# Designing a minibinder for a phage head-tail adapter protein

The target is a phage head-tail adapter protein from Enterococcus.

Target sequence: MNELTWDDEVTLLTDVYTEDKLGQPIKGTPKKEIVCCCKRPIGRSDHWAAGQNGIKLQQILIVHPYEYDGQATLIYEGEKLRVVDTYPINQEELELKCTQKIGDQNG

Starting binder: SREEAERLVREMVEIMKGMSEEERERLRNHMFEVFRKYGISDNKIEFTAKNLMMVVDSDFSEEEKIDFILFFLLAKGLLELMSEAMELFLQ

Modelled complex:
């Protein structure tokens, strides 16, 4: 693979919970963490594999694996996306396969 | 030390290579038990487990797997927690 330029950015969202006065968890403002990324085109095999599970990929992003903590949601170019799969390409490159966020219960 | 960390990771990789699906699920459960005590989020625990298994199952050379996992666990500050989870798994 040609050396990627790490000039692009993606915002990783981590849910943060606090407690109400009854000790029940309530969702606070998500923690945002901006990390470098690279955009990758979605190939025909990627669309095929995702389509087998009823998923339409919107974006493939490459991030550093050591900067990613399993966040299920991210913001890229103003769009909120859901990470449906990850793939470790090498020590420096982790592939995130992303679909448009449809709802919180898509488990 | 760095040498001790590499030795731990090398042992981890050897053990994980031989795991069945049932054993992998058991290790994942130990990871949740250990990591949660130290405030690690469920998403980070699940990603760590998935990423380690995928690297172990990959076509990387043995040394590449060790280097990847060592760097990954050290960068995340999870090496000691992962070692503890492995010890529980091996009981």
């Amino acid at each position: 693979m040609n050396e990627l330029t790490w000039d692009d950015e993606v915002t990783l969202l981590t849910d943060v919970y606090t407690e109400d006065k009854l000790g029940q968890p309530i969702k606070g403002t998500p923690k945002k963490e901006i990390v470098c990324c690279c955009k990758r085109p979605i190939g025909r095999s990627d669309h095929w594999a995702a389509g087998q599970n009823g998923i339409k990929l919107q974006q493939i992003l490459i991030v550093h694996p050591y900067e990613y903590d399993g966040q299920a949601t991210l913001i890229y170019e103003g769009e909120k996306l859901r990470v449906v799969d990850t793939y470790p390409i090498n020590q420096e490159e982790l592939e995130l396969k992303c679909t448009q966020k449809i709802g919180d219960q898509n488990g | 030390s760095r040498e001790e960390a590499e030795r731990l990771v090398r042992e981890m990789v050897e053990i994980m290579k031989g795991m069945s699906e049932e054993e992998r699920e058991r290790l994942r459960n130990h990871m949740f038990e250990v990591f949660r005590k130290y405030g690690i989020s469920d998403n980070k625990i699940e990603f760590t487990a998935k990423n380690l298994m995928m690297v172990v199952d990959s076509d990387f050379s043995e040394e590449e797997k060790i280097d990847f996992i060592l760097f990954f666990l050290l960068a995340k500050g999870l090496l000691e927690l992962m070692s503890e989870a492995m010890e529980l798994f091996l009981q």

Every structure and outcome here is a computed prediction, not a measurement.

## 1. Glu62 to Asp

Of the starting design and its Glu62 to Asp mutant, neither is predicted to be the better binder. Neither acid, on binder helix 4, holds a steady contact with the target. Binder Phe60 slips off target Ile89 at no apparent cost. The starting design remains the incumbent, the design to beat.

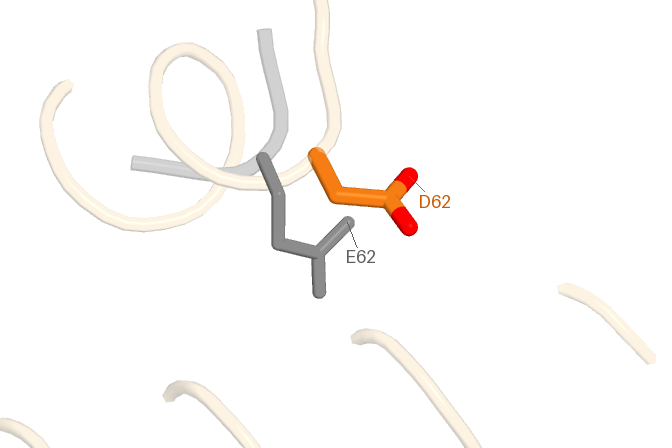
Glu62 to Asp, with the old side chain gray and the new one orange; target residues, blue in close-ups, are too distant to appear here. Only one of the repeated predictions is pictured each time, with dashes for its possible hydrogen bonds; the description keeps to bonds found in a majority of the models.

## 2. Asn51 to Leu

Asn51 to Leu is worth a look, because it greatly improves predicted binding. On helix 3, Asn51 only grazes target Pro88 and Leu94, whereas leucine rests against Pro88. A nonpolar side chain probably suits that ring better than an amide does.

Elsewhere, binder Asn43 gains a hydrogen bond to the backbone of target Asp69, and binder Phe72 meets target Tyr66, while binder Lys50 loses its salt bridge to target Asp85. This mutant becomes the incumbent.

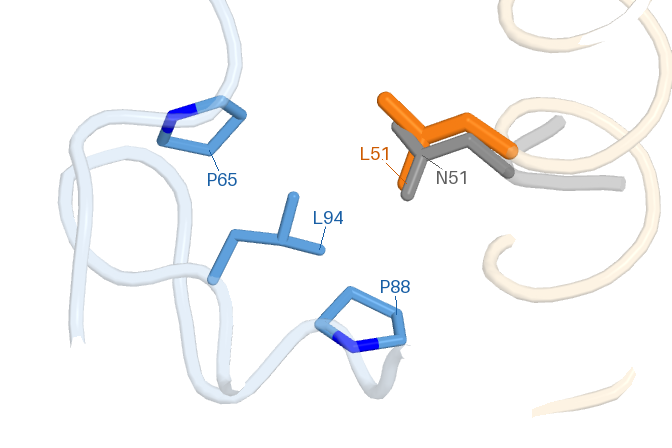
Asn51 to Leu, with target Pro65, Pro88 and Leu94.

## 3. Lys44 to Tyr

Honestly, the Lys44 to Tyr mutant looks like a large step backward in the prediction. Both helix 3 residues touch target Asp69, but binder Asn43 loses its hydrogen bond there, while binder Lys76 gains one to the backbone of target Tyr66. The bulky ring may fit poorly beside the target's loop. Lysine stays.

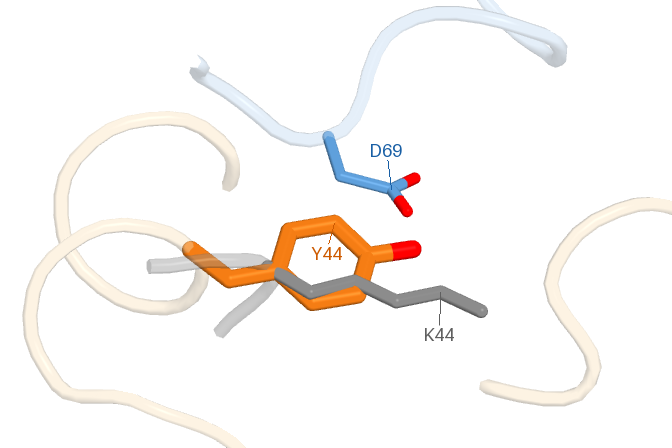
Lys44 to Tyr, beside target Asp69.

## 4. Phe68 to Tyr

Between the incumbent and the Phe68 to Tyr mutant, the better predicted binder is the incumbent, by far. Either ring, on helix 4, lies against target Pro65, Pro88, Asn90 and Gln91, so the contacts do not explain the loss. Perhaps the added hydroxyl is costly to bury.

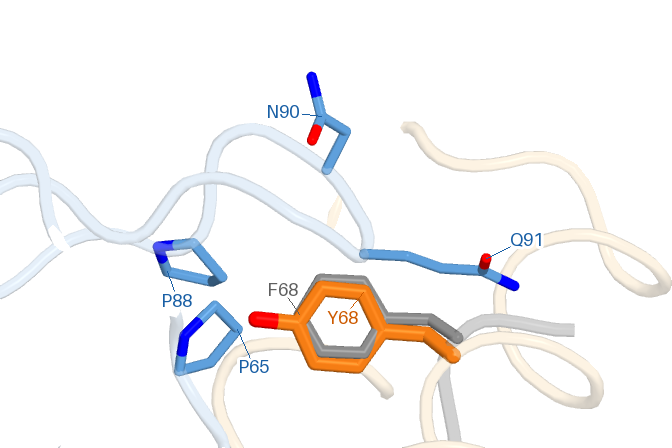
Phe68 to Tyr, among target Pro65, Pro88, Asn90 and Gln91.

## 5. Asn43 to Tyr and Phe47 to Lys

Pairing Asn43 to Tyr with Phe47 to Lys deserves attention, because it severely impairs predicted binding. In the incumbent's helix 3, Asn43 bonds to the backbone of target Asp69, and Phe47 covers target Tyr68, Asp69, Gly70 and Leu94. The mutant cannot be placed reliably on the target and is dropped. Neither swap can be blamed alone.

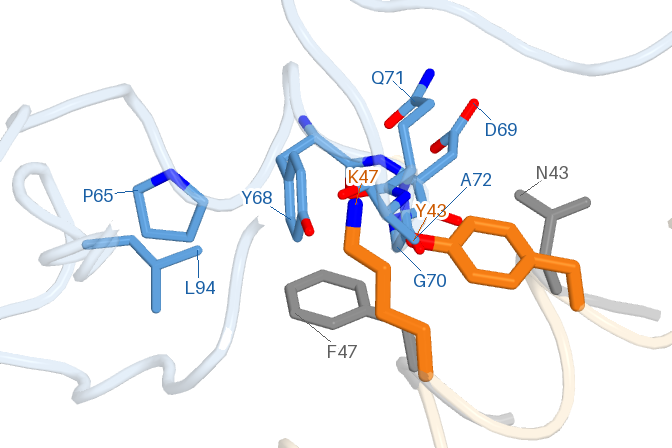
Asn43 to Tyr and Phe47 to Lys, laid onto the earlier design's pose, near target Tyr68, Asp69, Gly70 and Leu94.

## 6. Asn29 to Asp and Lys76 to Asn

The mutant combining Asn29 to Asp with Lys76 to Asn looks like a major setback for predicted binding. Position 29, on helix 2, has no lasting target contact either way. Lys76, on helix 4, touches target Tyr66, hydrogen-bonds to the backbone of target Tyr68 and forms a salt bridge with target Asp69.

The shorter, neutral asparagine merely brushes Tyr66 and Asp69, and binder Asn43 and Phe47 also lose hold of Asp69. Removing the lysine is the likelier cause, though it is not tested alone. Neither swap is kept.

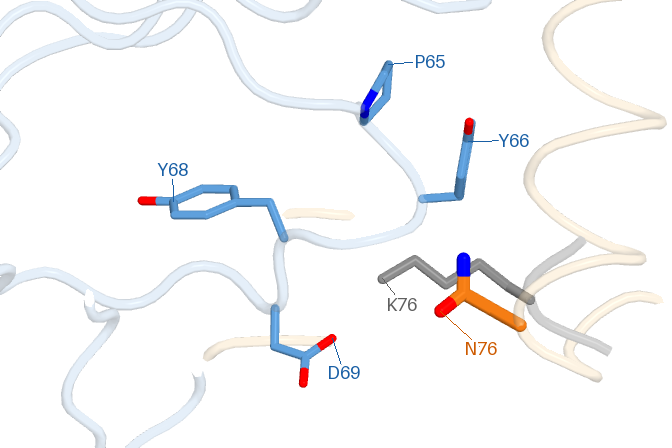
Lys76 to Asn, with target Pro65, Tyr66, Tyr68 and Asp69.

## 7. Lys44 to Arg and Phe68 to His

Of the incumbent and the mutant carrying Lys44 to Arg and Phe68 to His, the incumbent is expected to bind far better. Its Lys44 touches target Asp69, and its Phe68 lies against target Pro65, Pro88, Asn90 and Gln91. The mutant's placement is too uncertain to read new contacts, and the swaps' effects cannot be separated.

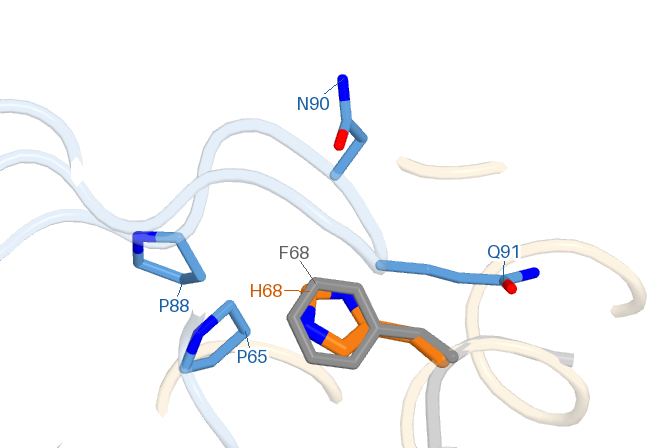
Phe68 to His, with target Pro65, Pro88, Asn90 and Gln91.

## 8. Phe60 to Met

Phe60 to Met is instructive, because it hardly moves predicted binding. From a binder loop, phenylalanine touches target Ile89, while methionine touches neighboring Pro88. One nonpolar contact seems to substitute for another, and the incumbent stands.

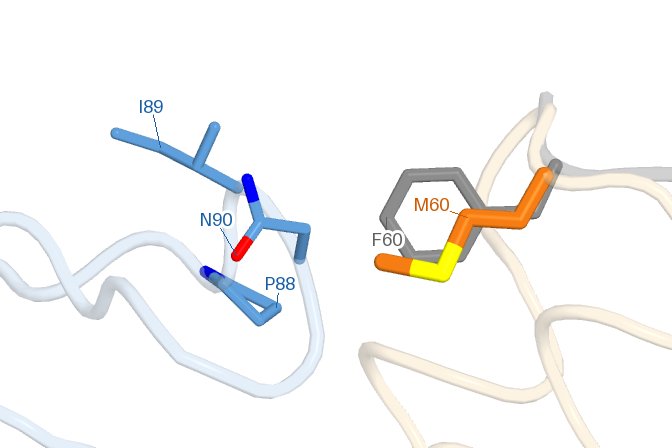
Phe60 to Met, near target Pro88, Ile89 and Asn90.

## 9. Phe47 to Leu

Frankly, the Phe47 to Leu mutant looks much weaker in the prediction. Leucine still reaches target Tyr68, Asp69 and Gly70, but not Leu94. Binder Leu51 picks up that contact and binder Lys50 bonds to target Thr86, yet binder Asn43 and Phe72 let go of target Asp69 and Tyr66, respectively. The larger ring, which stays, probably spans the gap from target loop to strand better.

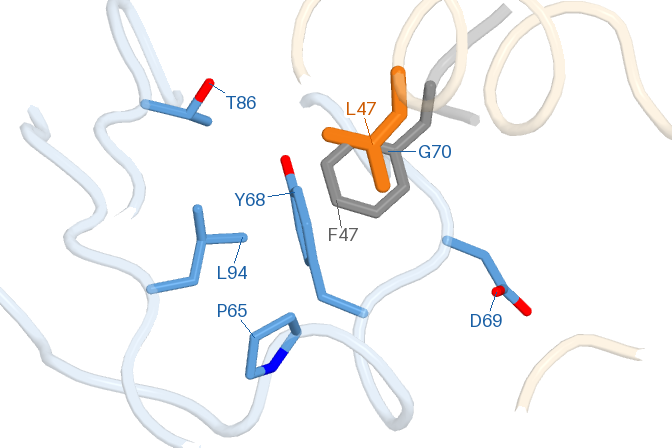
Phe47 to Leu, with target Tyr68, Asp69, Gly70, Thr86 and Leu94.

## 10. Phe68 to Ile

Between the incumbent and the Phe68 to Ile mutant, the prediction strongly prefers the incumbent. Phenylalanine sits against target Pro65, Pro88, Asn90 and Gln91, whereas the mutant finds no dependable docking position. Isoleucine is also nonpolar, so its shape, branched next to the backbone, may be the trouble.

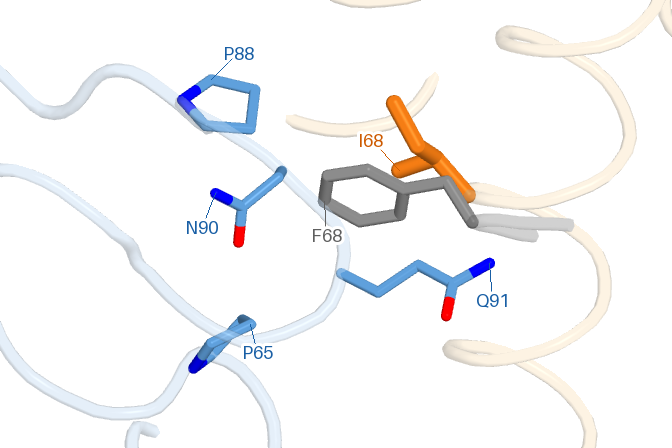
Phe68 to Ile, with target Pro65, Pro88, Asn90 and Gln91.

## 11. Phe72 to Glu

Phe72 to Glu is worth noting, because it leaves predicted binding about level. This helix 4 position keeps its contact with target Pro65 and loses target Tyr66, while binder Lys76 gains a hydrogen bond to the Pro65 backbone. The changes may offset each other. The incumbent keeps phenylalanine.

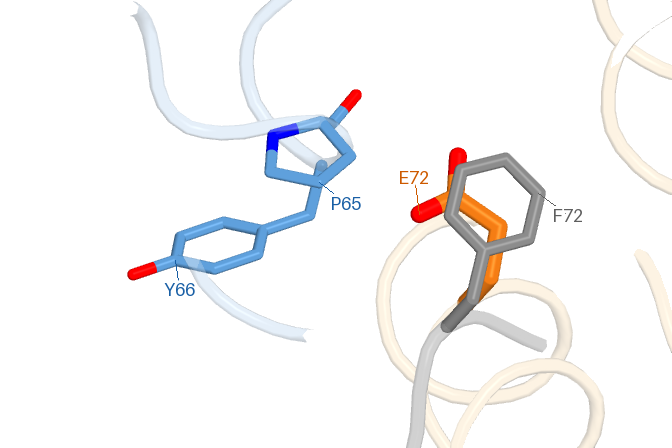
Phe72 to Glu, beside target Pro65 and Tyr66.

## 12. Lys44 to Ala

Honestly, the Lys44 to Ala mutant looks like an improvement in predicted binding. Alanine still touches target Asp69 and restores a backbone-to-backbone hydrogen bond with it, seen in the starting design. Binder Asn43 trades its own bond to Asp69 for contact with target Gly70.

Given the tyrosine result, a small side chain plausibly lets the backbones approach, which may matter more than a positive charge beside the aspartate. This mutant becomes the incumbent.

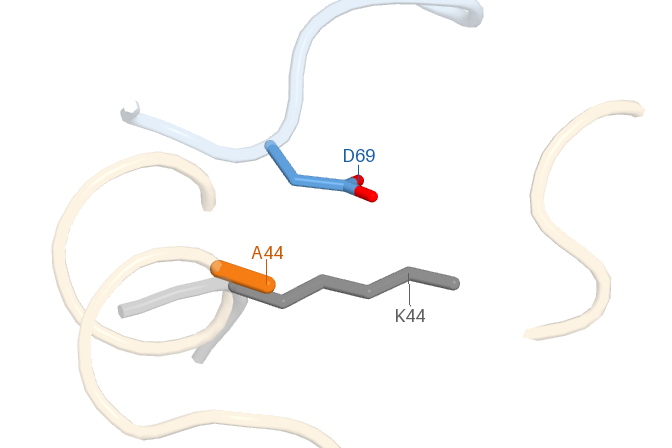
Lys44 to Ala, beside target Asp69.

## 13. Phe68 to Leu and Phe71 to Asn

Of the incumbent and the mutant with Phe68 to Leu and Phe71 to Asn, the incumbent is much the better predicted binder. Leu68 retains only target Asn90. Also on helix 4, Asn71 exchanges packing against target Tyr66 and Gln91 for a hydrogen bond to Gln91, and binder Lys76 bonds to the Tyr66 backbone. Losing both rings may leave too little packing, but their shares are unknown.

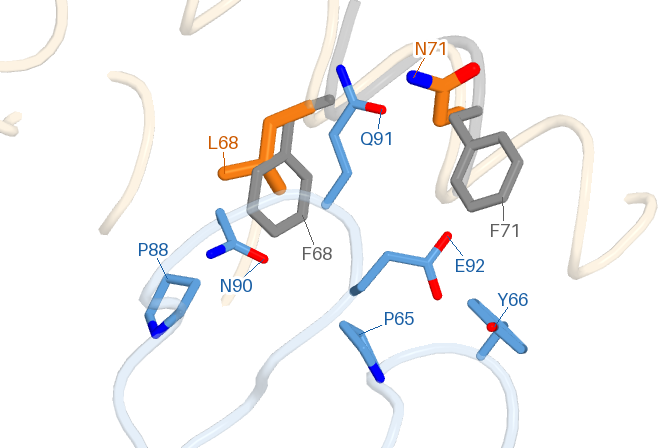
Phe68 to Leu and Phe71 to Asn, with target Pro65, Tyr66, Pro88, Asn90 and Gln91.

## 14. Glu46 to Asp and Met54 to Gln

Glu46 to Asp with Met54 to Gln merits a look, because the pair improves predicted binding. Both sit on helix 3, where position 46 has no steady target contact before or after. Met54 lies against target Tyr87 and Pro88; glutamine gives up Tyr87, keeps Pro88 and hydrogen-bonds to the backbone of target Thr86.

An amide can satisfy a strand's exposed backbone, which may explain the gain, although neither swap is isolated. Both pass into the new incumbent.

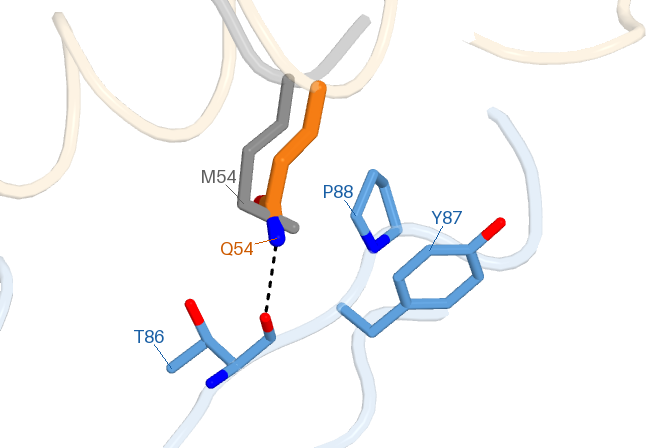
Met54 to Gln, along target Thr86, Tyr87 and Pro88.

## 15. Phe47 to Leu

Made on the current incumbent, the Phe47 to Leu mutant again looks like a large predicted step backward. Leucine keeps target Tyr68 and Gly70 and adds Asp69, but misses Leu94, and binder Phe72 again leaves target Tyr66. The repeat supports the inference that this position needs the ring's reach. Phe47 stays.

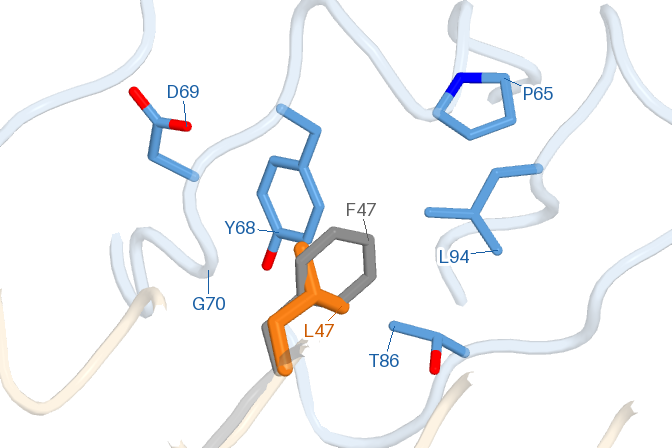
Phe47 to Leu, among target Tyr68, Asp69, Gly70 and Leu94.

## 16. Phe68 to Arg

Between the incumbent and the Phe68 to Arg mutant, the better modelled binder is the incumbent. Arginine keeps target Asn90 and bonds to the backbone of target Ile89, but abandons Pro65, Pro88 and Gln91. Binder Phe60 and Phe72 lose target Ile89 and Tyr66, respectively, while binder Gln54 gains target Tyr87. A charged group probably suits the proline surface less well.

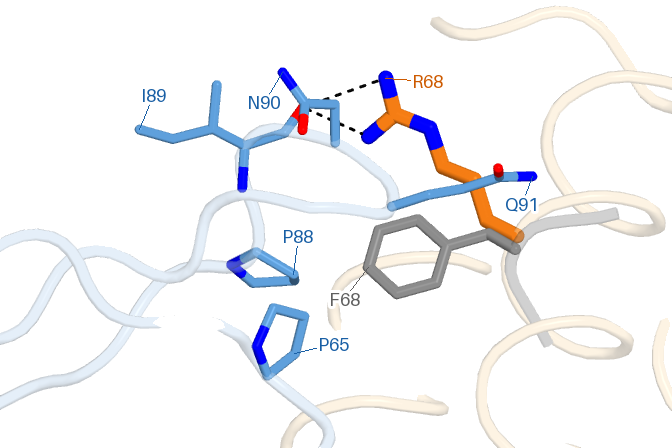
Phe68 to Arg, with target Pro65, Pro88, Ile89, Asn90 and Gln91.

## 17. Phe60 to Trp

Phe60 to Trp is worth a look, because predicted binding barely shifts. The larger ring keeps target Ile89 and adds Pro88 and Asn90. Touching more of the target brings no evident benefit from this loop, and the swap is not retained.

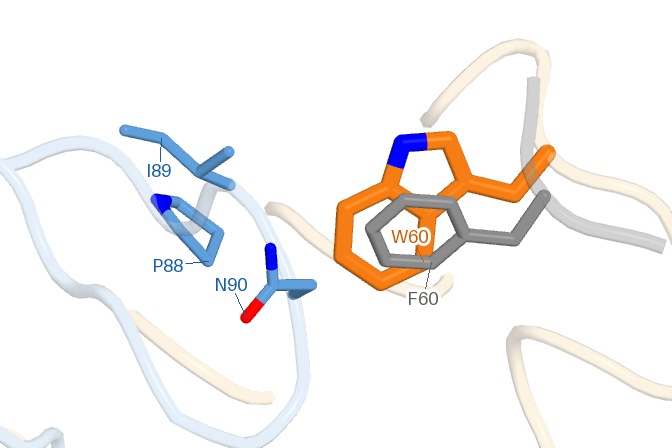
Phe60 to Trp, near target Pro88, Ile89 and Asn90.

## 18. Phe71 to Asp

In the prediction, the Phe71 to Asp mutant looks like a wash. Aspartate replaces packing against target Tyr66 and Gln91 with a hydrogen bond to Gln91. Binder Ala75 also loses Tyr66, while binder Gln54 and Phe60 gain target Tyr87 and Asn90, respectively. This ring seems dispensable, hinting that Phe68 to Leu did the damage in mutant 13. The incumbent stands.

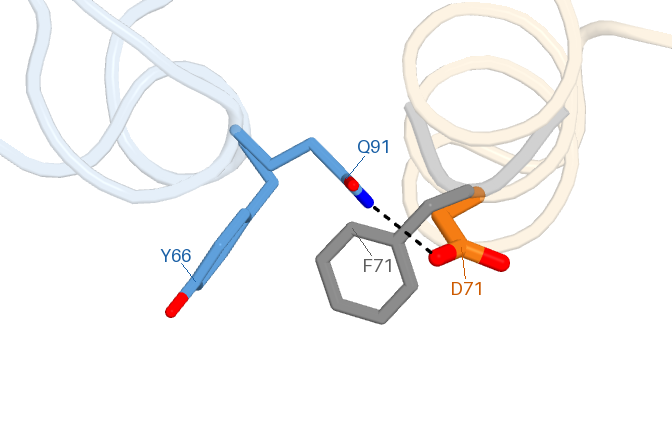
Phe71 to Asp, beside target Tyr66 and Gln91.

## 19. Phe68 to Met

Of the incumbent and the Phe68 to Met mutant, neither is the clearly better predicted binder. Methionine holds target Pro88 and Asn90 but not Pro65 or Gln91, and binder Phe60 and Phe72 lose target Ile89 and Tyr66. These contacts do not explain the tie. Possibly an unbranched, nonpolar chain adapts where branched or more polar ones cannot, though those swaps were not all made on the same incumbent. Phe68 stays.

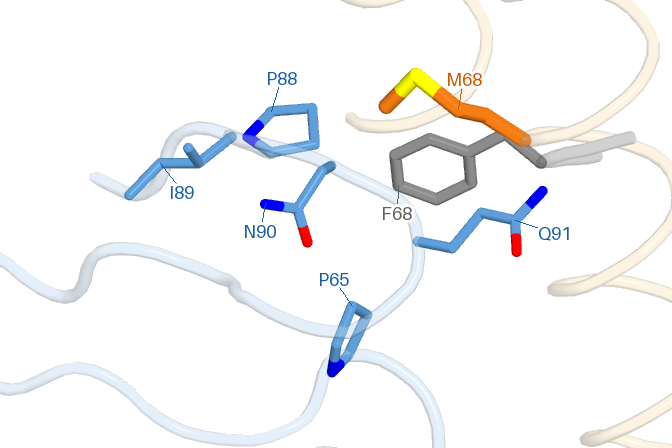
Phe68 to Met, with target Pro65, Pro88, Ile89, Asn90 and Gln91.

## What this target wants

The best design carries Lys44 to Ala, Glu46 to Asp, Asn51 to Leu and Met54 to Gln. It is predicted to bind far better than the start, with a confidently modelled interface.

Final binder: SREEAERLVREMVEIMKGMSEEERERLRNHMFEVFRKYGISDNAIDFTAKLLMQVVDSDFSEEEKIDFILFFLLAKGLLELMSEAMELFLQ

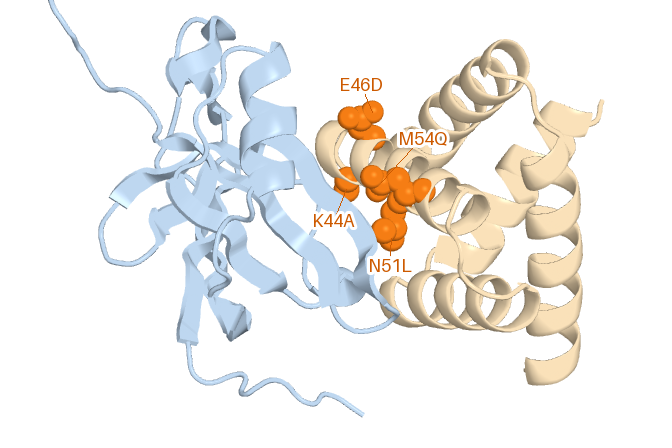
The whole final complex, with the target pale blue, the binder pale orange and side chains that differ from the start as orange spheres.

The predictions favor a binder whose helices 3 and 4 cover two target stretches, Pro65 to Gly70 and Asp85 to Leu94. On helix 3, they favor a small residue at 44 for backbone pairing with target Asp69, phenylalanine at 47 to reach target Leu94, and nonpolar leucine at 51 against target Pro88. Glutamine at 54 offers a bond to the target's backbone, although its benefit is seen only alongside binder Asp46. Binder Val55 against target Pro88, and the salt bridge from binder Lys50 to target Asp85, present again in the final model, are never tested directly.

On helix 4, the predictions favor phenylalanine at 68, with methionine the only tolerated substitute tried, and probably lysine at 76 to pair with target Asp69. Binder positions 60, 71 and 72 touch the target but are forgiving: 60 accepts other large nonpolar residues, and 71 and 72 each accept an acid.

The predictions argue against tyrosine at binder position 44, leucine at 47 and, less certainly, a short neutral residue at 76. At binder position 68, they disfavor branched aliphatic, hydroxyl-bearing and positively charged side chains.